Design review of a minibinder against a Eubacterium rectale domain of unknown function

The target was a domain of unknown function from E. rectale, a member of the Clostridia. Its binding site combined an exposed strand edge and the adjoining sheet with neighboring helices. All structures and binding effects described here were computed, and none was measured.

Target sequence: MNFKKLENNLLDMIQEQQVKIGYMSGVTRFYYPLQSLNRLLGTELTEEEMQHAMEKFSDHACDRLGKVTASSKNGRFCITLPPQASDYVHENRKPSEFLVRFIGTVARHGCTLDEVMDVFHAYSEHVHVEKTTGTGFDYLVYFEDGIPDDYRYCLSLEGEHMIYHKFTPEDYEDFGF

Starting binder, 63 residues: FDLSKLGFAKIEKIFFHKGYYVIIIHDHTTGTKLFLRINKEGKIVELSIVVDDDDDDEEWVLN

Here is the predicted structure of the unmutated complex.
């Protein structure tokens, strides 16, 4: 089981939320479909088996995240992270300048694609941009050399809102776009 | 907690539940709901991030 990949994904999720709303020393809860957990772990577990795997994950990640708990309903898992996880991210990780500016840009009403693309180009000469159709989003954007990160940014303009979803390269390829 | 950082979001509900103030926020950048639990001292003690598509999820998050 790839516990390190799940741990890194949770750390990145916490960090993104801290960029959006600021640091707080509190409990954080994320909701993952069973399929997403299996993909992160590199497994094909049932809901019951995944509950057991999450207990082992908690032991693996305890020094950084604290005691992680999980509960499930209808094939989805609520992962509960103690305040230690938020404190760890705040004390030991700094978000990239790209992430801070990207979030600040997409958060504004009336944000344009050009404004978002200016942020990508400000932090890399190696930006891939692709207009998509039939995918459920309008643009795929990512850094070709993985700097400052290797996430796939799936962007949509819906009225005055820019909507984004971040995927790992593996998750993006698996959706079959 | 700094409400000025909520420019990406719209407050949907504020209520008291099981000893905590709860604020439900729609995050327009990802189409998600944020549930903030706030104790009587005004400190945020829990954040839940939920996909904004099912009222049954609110009951699960709150309980």
């Amino acid at each position: 089981m790839n516990f390190k990949k799940l741990e890194n994904n949770l750390l990145d999720m916490i960090q993104e939320q801290q960029v959006k709303i600021g640091y707080m020393s509190g409990v954080t809860r994320f909701y993952y479909p069973l399929q997403s957990l299996n993909r992160l772990l590199g497994t094909e577990l049932t809901e019951e088996e995944m509950q057991h795997a999450m207990e082992k994950f908690s032991d693996h990640a305890c020094d950084r995240l604290g005691k992680v708990t999980a509960s499930s309903k209808n094939g989805r898992f609520c992962i509960t992270l103690p305040p230690q996880a938020s404190d760890y991210v705040h004390e030991n990780r700094k978000p990239s300048e790209f992430l801070v500016r990207f979030i600040g840009t997409v958060a504004r009403h009336g944000c344009t694609l050009d404004e978002v693309m200016d942020v990508f180009h400000a932090y890399s000469e190696h930006v891939h941009v692709e207009k998509t159709t039939g995918t459920g989003f309008d643009y795929l954007v990512y850094f070709e050399d993985g700097i400052p990160d290797d996430y796939r940014y799936c962007l949509s303009l819906e009225g005055e809102h820019m909507i984004y979803h971040k995927f790992t390269p593996e998750d993006y390829e698996d959706f079959g776009f | 907690f700094d409400l000025s950082k909520l420019g990406f979001a719209k407050i949907e509900k504020i209520f008291f539940h099981k000893g905590y103030y709860v604020i439900i926020i729609h995050d327009h950048t990802t189409g998600t709901k944020l549930f903030l639990r706030i104790n009587k001292e005004g400190k945020i003690v829990e954040l839940s991030i939920v996909v904004d598509d099912d009222d049954d999820d609110e009951e699960w998050v709150l309980n």

In the starting model, the binder's fourth strand paired with the target's backbone at Val27 and Arg29. On one side, binder Phe8 and residues 27 to 30 met a target patch around Lys20, Ala107 and Tyr164. On the other, binder Trp60 lay against the target's sheet near Tyr31. Each round mutated the parent sequence, meaning the best binder up to that point, and was judged against it.

Round 1. Bearing the F8Y and W60V mutations, the binder was predicted to bind less strongly. Binder Phe8 had rested against target Lys20, Ile21 and Ala107, whereas tyrosine met His161 instead. Binder Trp60 had spanned target Tyr31, Ser72, Lys73, Arg76, Phe77 and Cys78, of which the much smaller valine reached only Tyr31. Either loss of packing could have mattered, and this round did not separate them.

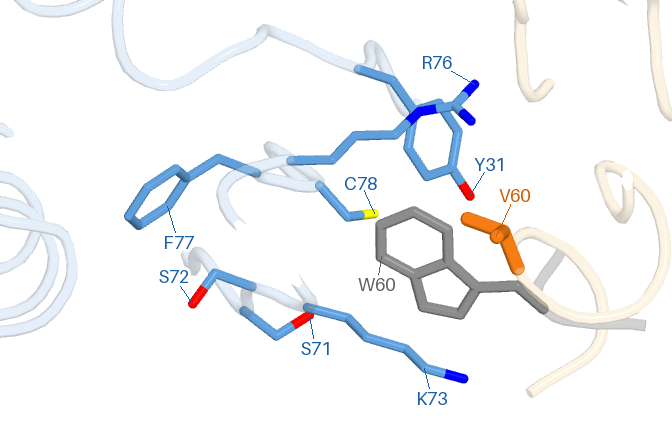
W60V beside target Tyr31, Lys73, Arg76 and their neighbors, with the old side chain in gray, the new one in orange and target residues in blue. The close-ups each come from a single predicted structure, whose polar contacts are dashed; some don't hold up in repeat predictions, and the text doesn't count them.

Round 2. With T29V, predicted binding weakened. Valine preserved this binder loop's packing against target Val106 and Tyr164 and its backbone hydrogen bond to Tyr164, and added contact with Ala107. It resembles threonine in shape but lacks the hydroxyl, so the hydrogen bond to target Lys20 disappeared, a likely cause of the decline. Binder His28 also let go of target Ala107.

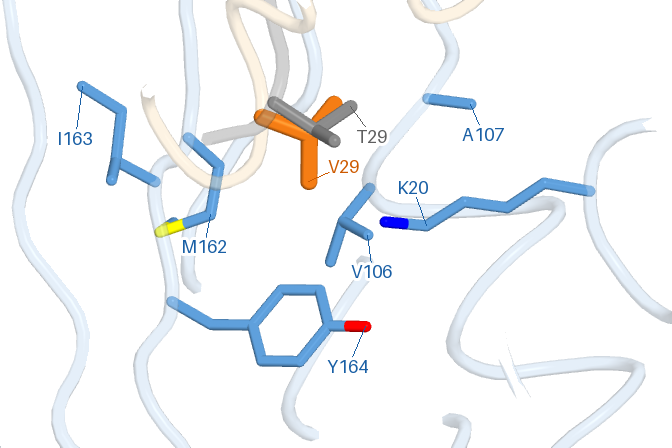
T29V with target Lys20, Val106, Ala107 and Tyr164.

Round 3. The F8P mutant was classified as reducing predicted affinity. Proline in this binder loop made no lasting contact with the target, whose Lys20, Ile21 and Ala107 had been covered by the phenyl ring. Binder His28 also lost its packing against target Ala107 and His161, suggesting that the ring helped organize this side of the interface.

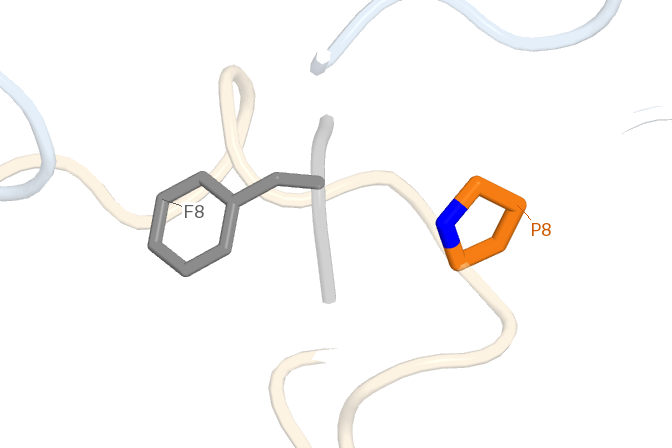
F8P, with the old binder laid onto the new pose and no target residue near enough to draw.

Round 4. The binder bearing I44L was predicted to engage the target far more tightly than the parent sequence did. Both side chains packed against target Met24 from the loop before the fourth strand. Elsewhere, binder Phe1, Leu34 and Ser48 gained contacts with target Ile21, Gln17 and Tyr31, respectively, while others lapsed, including that of binder Leu47 with target Met24. Leucine branches farther from the backbone and may have let the interface settle better, though the contacts did not explain so large a gain. I44L was carried forward.

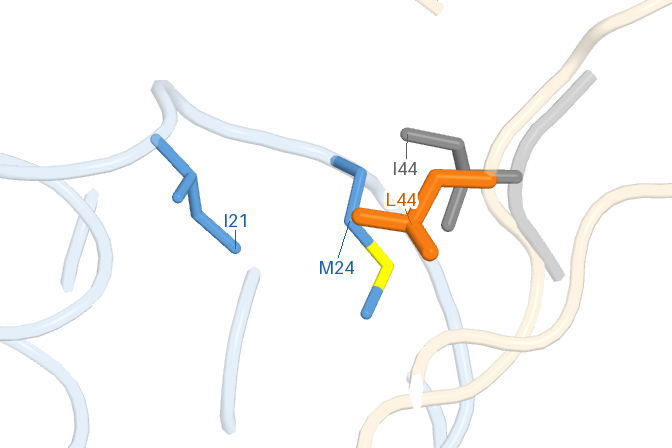
I44L with target Ile21 and Met24.

Round 5. The G7S and L47V variant was expected to bind about as strongly as the parent sequence. Binder position 7 only grazed target Ala107 as either residue. At binder position 47, valine exchanged packing against target Gln17 and Ile21 for Met24 and kept the backbone bonds to Val27 and Arg29, apparently an even trade. Neither mutation was kept.

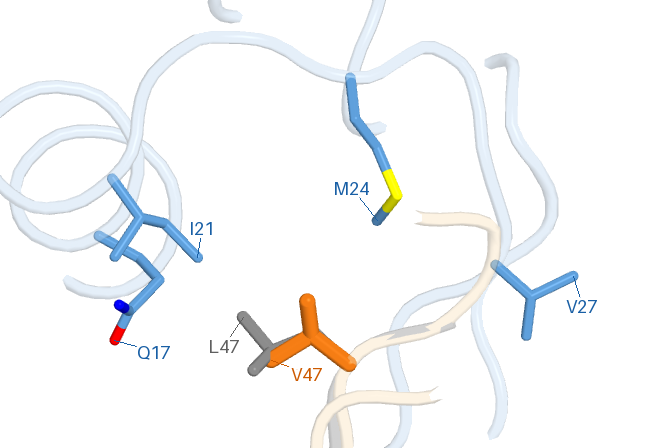
L47V with target Gln17, Ile21, Met24 and Val27.

Round 6. Against the parent sequence, T29F was predicted to make a far poorer binder. Phenylalanine still lay against target Val106, Ala107 and Tyr164, but both the hydrogen bond to Lys20 and the backbone bond to Tyr164 were gone. Valine had kept the latter, so the bulky ring probably displaced the loop as well as removing the hydroxyl.

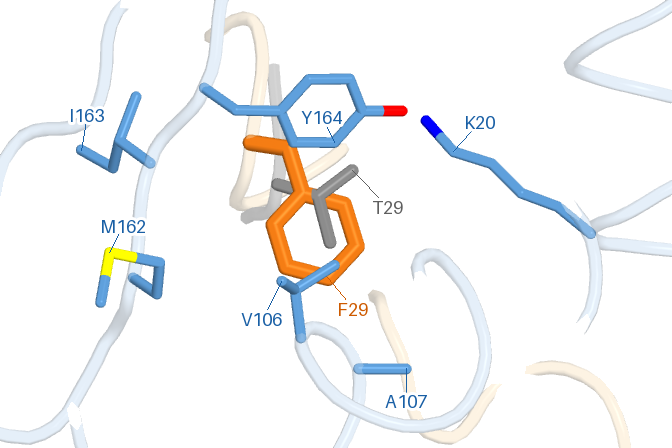
T29F with target Lys20, Val106, Ala107 and Tyr164.

Round 7. Bearing the L44D mutation, the binder bound less strongly in the prediction. Aspartate made no stable contact where leucine had met target Met24, consistent with a short, charged side chain being a poor partner for methionine. Binder Phe1 and Val45 picked up contact with that methionine, evidently without making up the loss.

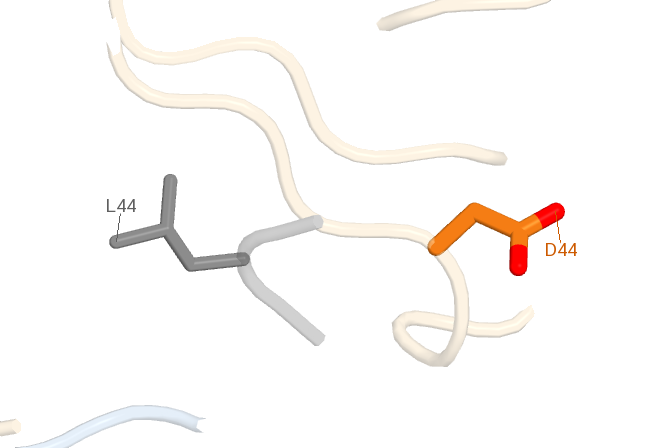
L44D, with the old binder laid onto the new pose and no target residue near enough to draw.

Round 8. With I25A and T32N, predicted binding improved. Binder position 25, in the second strand, had no persistent target contact before or after, and the new Asn32, in the third, merely brushed target Met13. Binder Ile49 regained target Gln17, while Phe1, Leu34 and Leu47 of the binder lost some packing. These shifts offered no clear explanation, and neither mutation could be credited alone. Both entered the parent sequence.

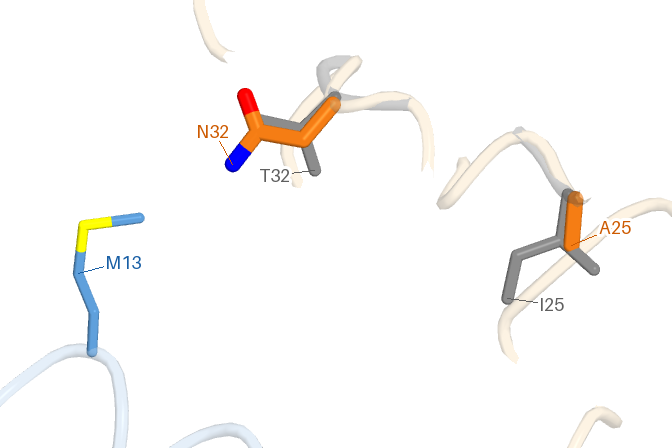
T32N and I25A with target Met13.

Round 9. The L47P mutant was classified as neutral for predicted affinity. Proline, which has no amide hydrogen, lost the backbone bond to target Val27, kept the one to Arg29, and packed against Met24 in place of Gln17. Binder Val45 also lost its bond to target Val27, while binder Asp57 gained a salt bridge to target Lys73. Either this end of the strand pairing was dispensable or the new contacts compensated. Leucine stayed.

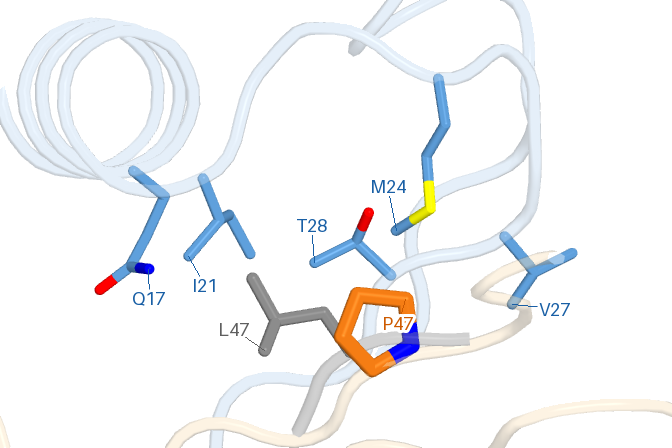
L47P with target Gln17, Ile21, Met24, Val27 and Thr28.

Round 10. The binder bearing D56I engaged the target more tightly in the model than the parent sequence did. Aspartate in this binder loop had found no steady partner, whereas isoleucine packed against target Tyr31. Nearby, binder Asp53 gained packing against target Pro33 and Arg76 and a salt bridge to the arginine, which lost its bonds to the backbone of binder Val51 and Asp52. Nonpolar cover for the tyrosine ring and the new charge pair plausibly both helped. D56I was carried forward.

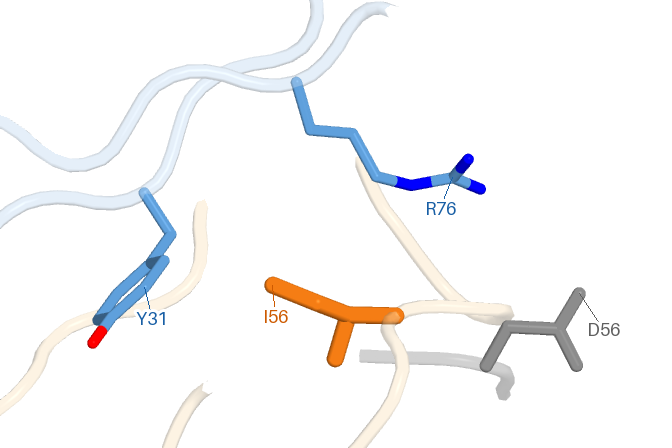
D56I with target Tyr31 and Arg76, the old binder laid onto the new pose.

Round 11. The K5G and D53L variant was expected to bind far less strongly. Binder Lys5 had packed against target Ile21, which glycine hardly reached. Leucine at binder position 53 gave up the salt bridge to target Arg76 and the packing against Pro33, and binder Ile56 came away from target Tyr31. The loss of a charge pair, a more flexible loop around the glycine, or both could have been responsible.

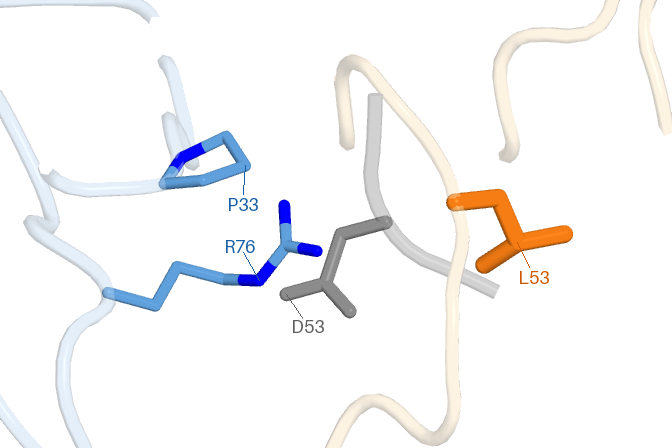
D53L with target Pro33 and Arg76.

Round 12. Against the parent sequence, D55Q was predicted to leave binding essentially unchanged. Both side chains at this binder loop position only skimmed target Arg76, so removing the charge broke no salt bridge. Binder His28 lost its hydrogen bond to target His161 at no evident cost. The mutation was not retained.

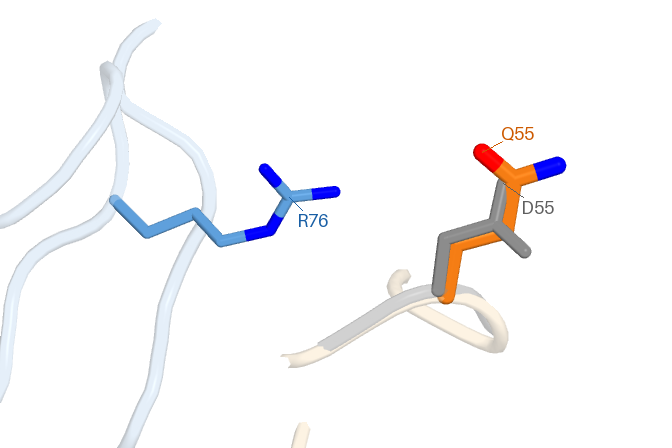
D55Q with target Arg76.

Round 13. Bearing the H28L mutation, the binder was computed to bind with about the same strength. Histidine had packed against target Ala107 and His161, hydrogen bonding to the backbone of the former and also to the latter. Leucine kept only the packing against target His161. Those bonds apparently added little, perhaps because water could satisfy the same groups. The parent sequence kept histidine.

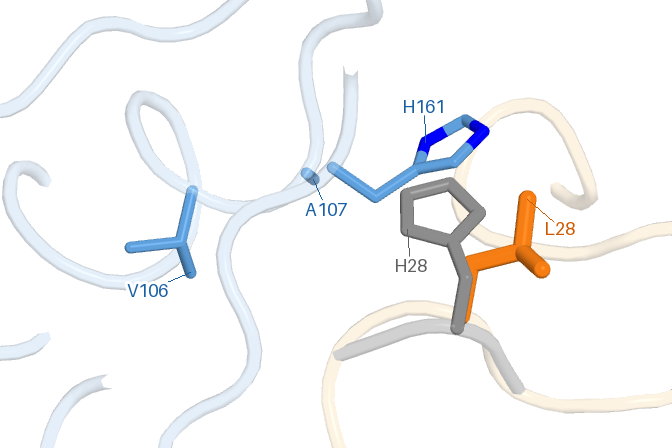
H28L with target Val106, Ala107 and His161.

Round 14. With W60F, predicted binding held roughly steady. From the binder's helix, the smaller ring still covered target Tyr31, Ser72, Lys73 and Arg76, though no longer Phe77 or Cys78. A phenyl ring therefore seemed sufficient for this face of the sheet, but tryptophan remained in the parent sequence.

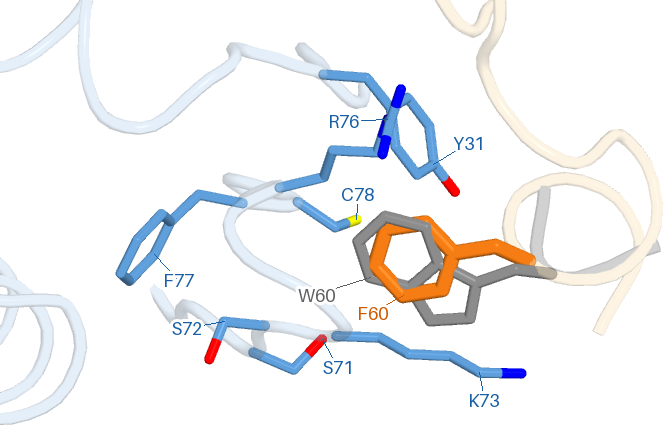
W60F with target Tyr31, Ser72, Lys73, Arg76, Phe77 and Cys78.

Round 15. The D27L mutant was classified as greatly reducing predicted affinity. Asp27, in the binder's second strand, had formed a salt bridge with target Lys20. Leucine packed against the lysine but could not balance its charge. Together with the mutations of binder Thr29, this suggested that the lysine needed polar partners at the interface.

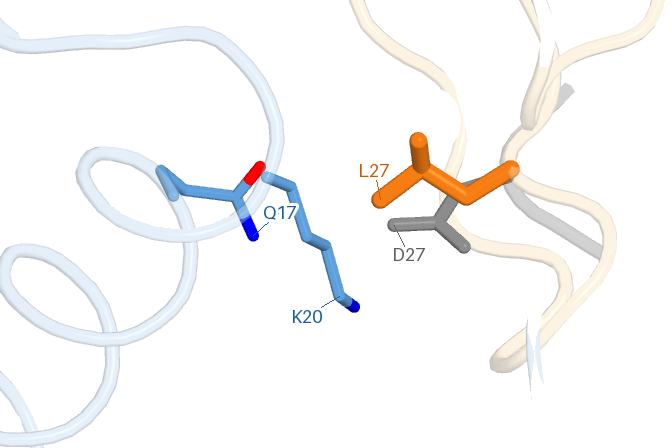
D27L with target Gln17 and Lys20.

Round 16. The binder bearing F1E was predicted to engage the target less tightly than the parent sequence did. In the current parent's model, binder Phe1 again lay against target Ile21. Glutamate formed no lasting contact, presumably because a carboxylate is better off in water than against a hydrocarbon side chain.

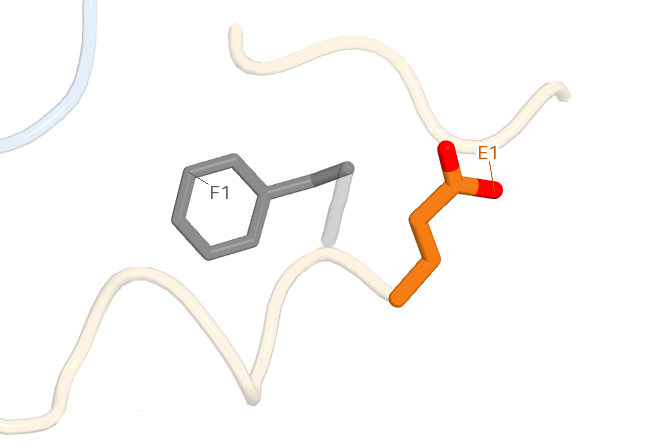
F1E, with the old binder laid onto the new pose and no target residue near enough to draw.

Round 17. The D55Y variant was expected to bind about as strongly as the parent sequence. Like aspartate and glutamine, tyrosine made only glancing contact with target Arg76. This binder position appeared to lie at the margin of the interface, where even a large ring found little to cover. The mutation was set aside.

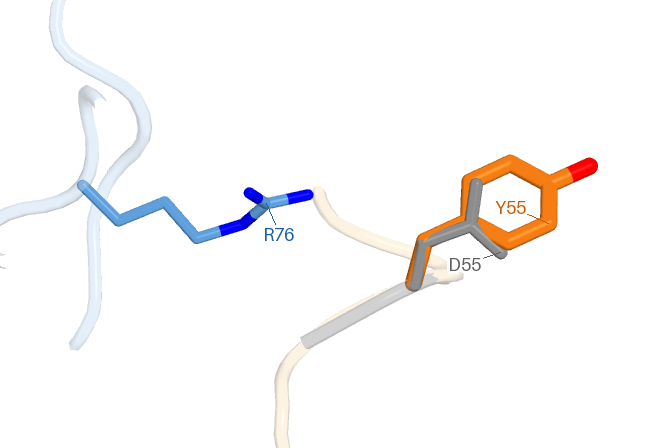
D55Y with target Arg76.

Round 18. Against the parent sequence, E46D with L47I was predicted to give a roughly equivalent binder. The shorter acid at binder position 46 stopped packing against target Arg29 but preserved the salt bridge to it. Binder Ile47 maintained the strand pairing and, like valine and proline, met target Met24 instead of Gln17. Conserving the charge and the backbone bonds probably explained the tolerance. Neither mutation was kept.

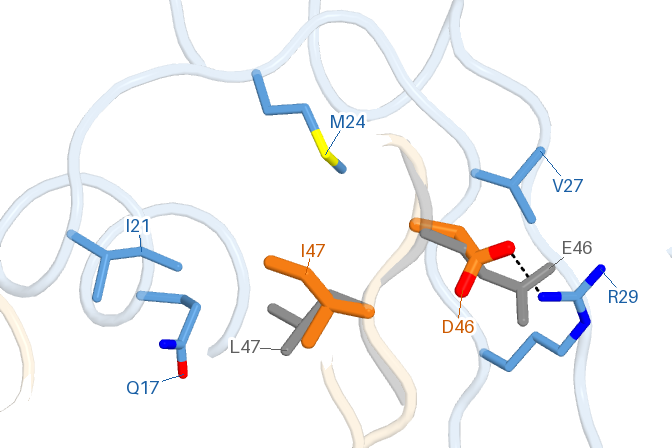
L47I and E46D with target Gln17, Ile21, Met24, Val27 and Arg29.

The best design overall was the parent sequence established in round 10, carrying I25A, T32N, I44L and D56I. It was predicted to bind far better than the starting binder, and its interface was modelled with confidence.

Final sequence: FDLSKLGFAKIEKIFFHKGYYVIIAHDHTTGNKLFLRINKEGKLVELSIVVDDDDIDEEWVLN

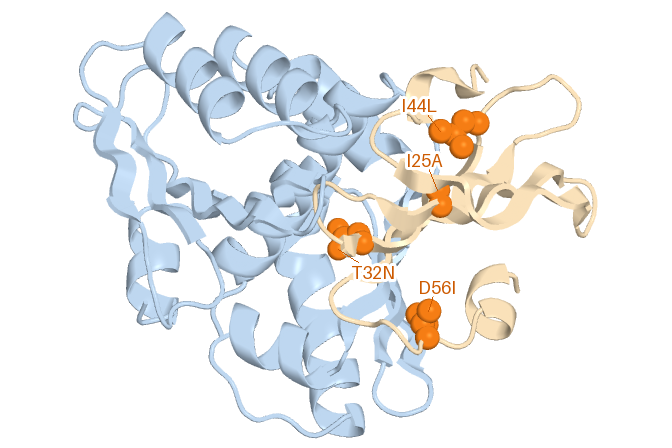
The whole final complex, with the target in pale blue, the binder in pale orange and the side chains that differ from the start as orange spheres.

The predictions favored a binder whose strand, from Val45 to Val51, paired with target Val27, Arg29 and Tyr31, with polar and nonpolar anchors on either side. The clearest polar preference was at target Lys20, which called for an acid at binder position 27 and a small hydroxyl-bearing residue, threonine, at 29. Binder Asp53 opposite target Arg76 and binder Lys5 against target Ile21 also looked worth preserving, although they were changed only together. The favored nonpolar anchors were binder Phe1 and Phe8 on target Ile21, binder Leu44 on target Met24, and binder Ile56 with an aromatic residue at 60 around target Tyr31. Binder Ala25 and Asn32 were favored as a pair, for unclear reasons.

Binder positions 28, 47 and 55 tolerated the replacements tried, as did 7 and 46 within paired mutations. The predictions argued against hydrophobic replacements for the partners of target Lys20, acids at binder positions 1 and 44, and proline in place of binder Phe8.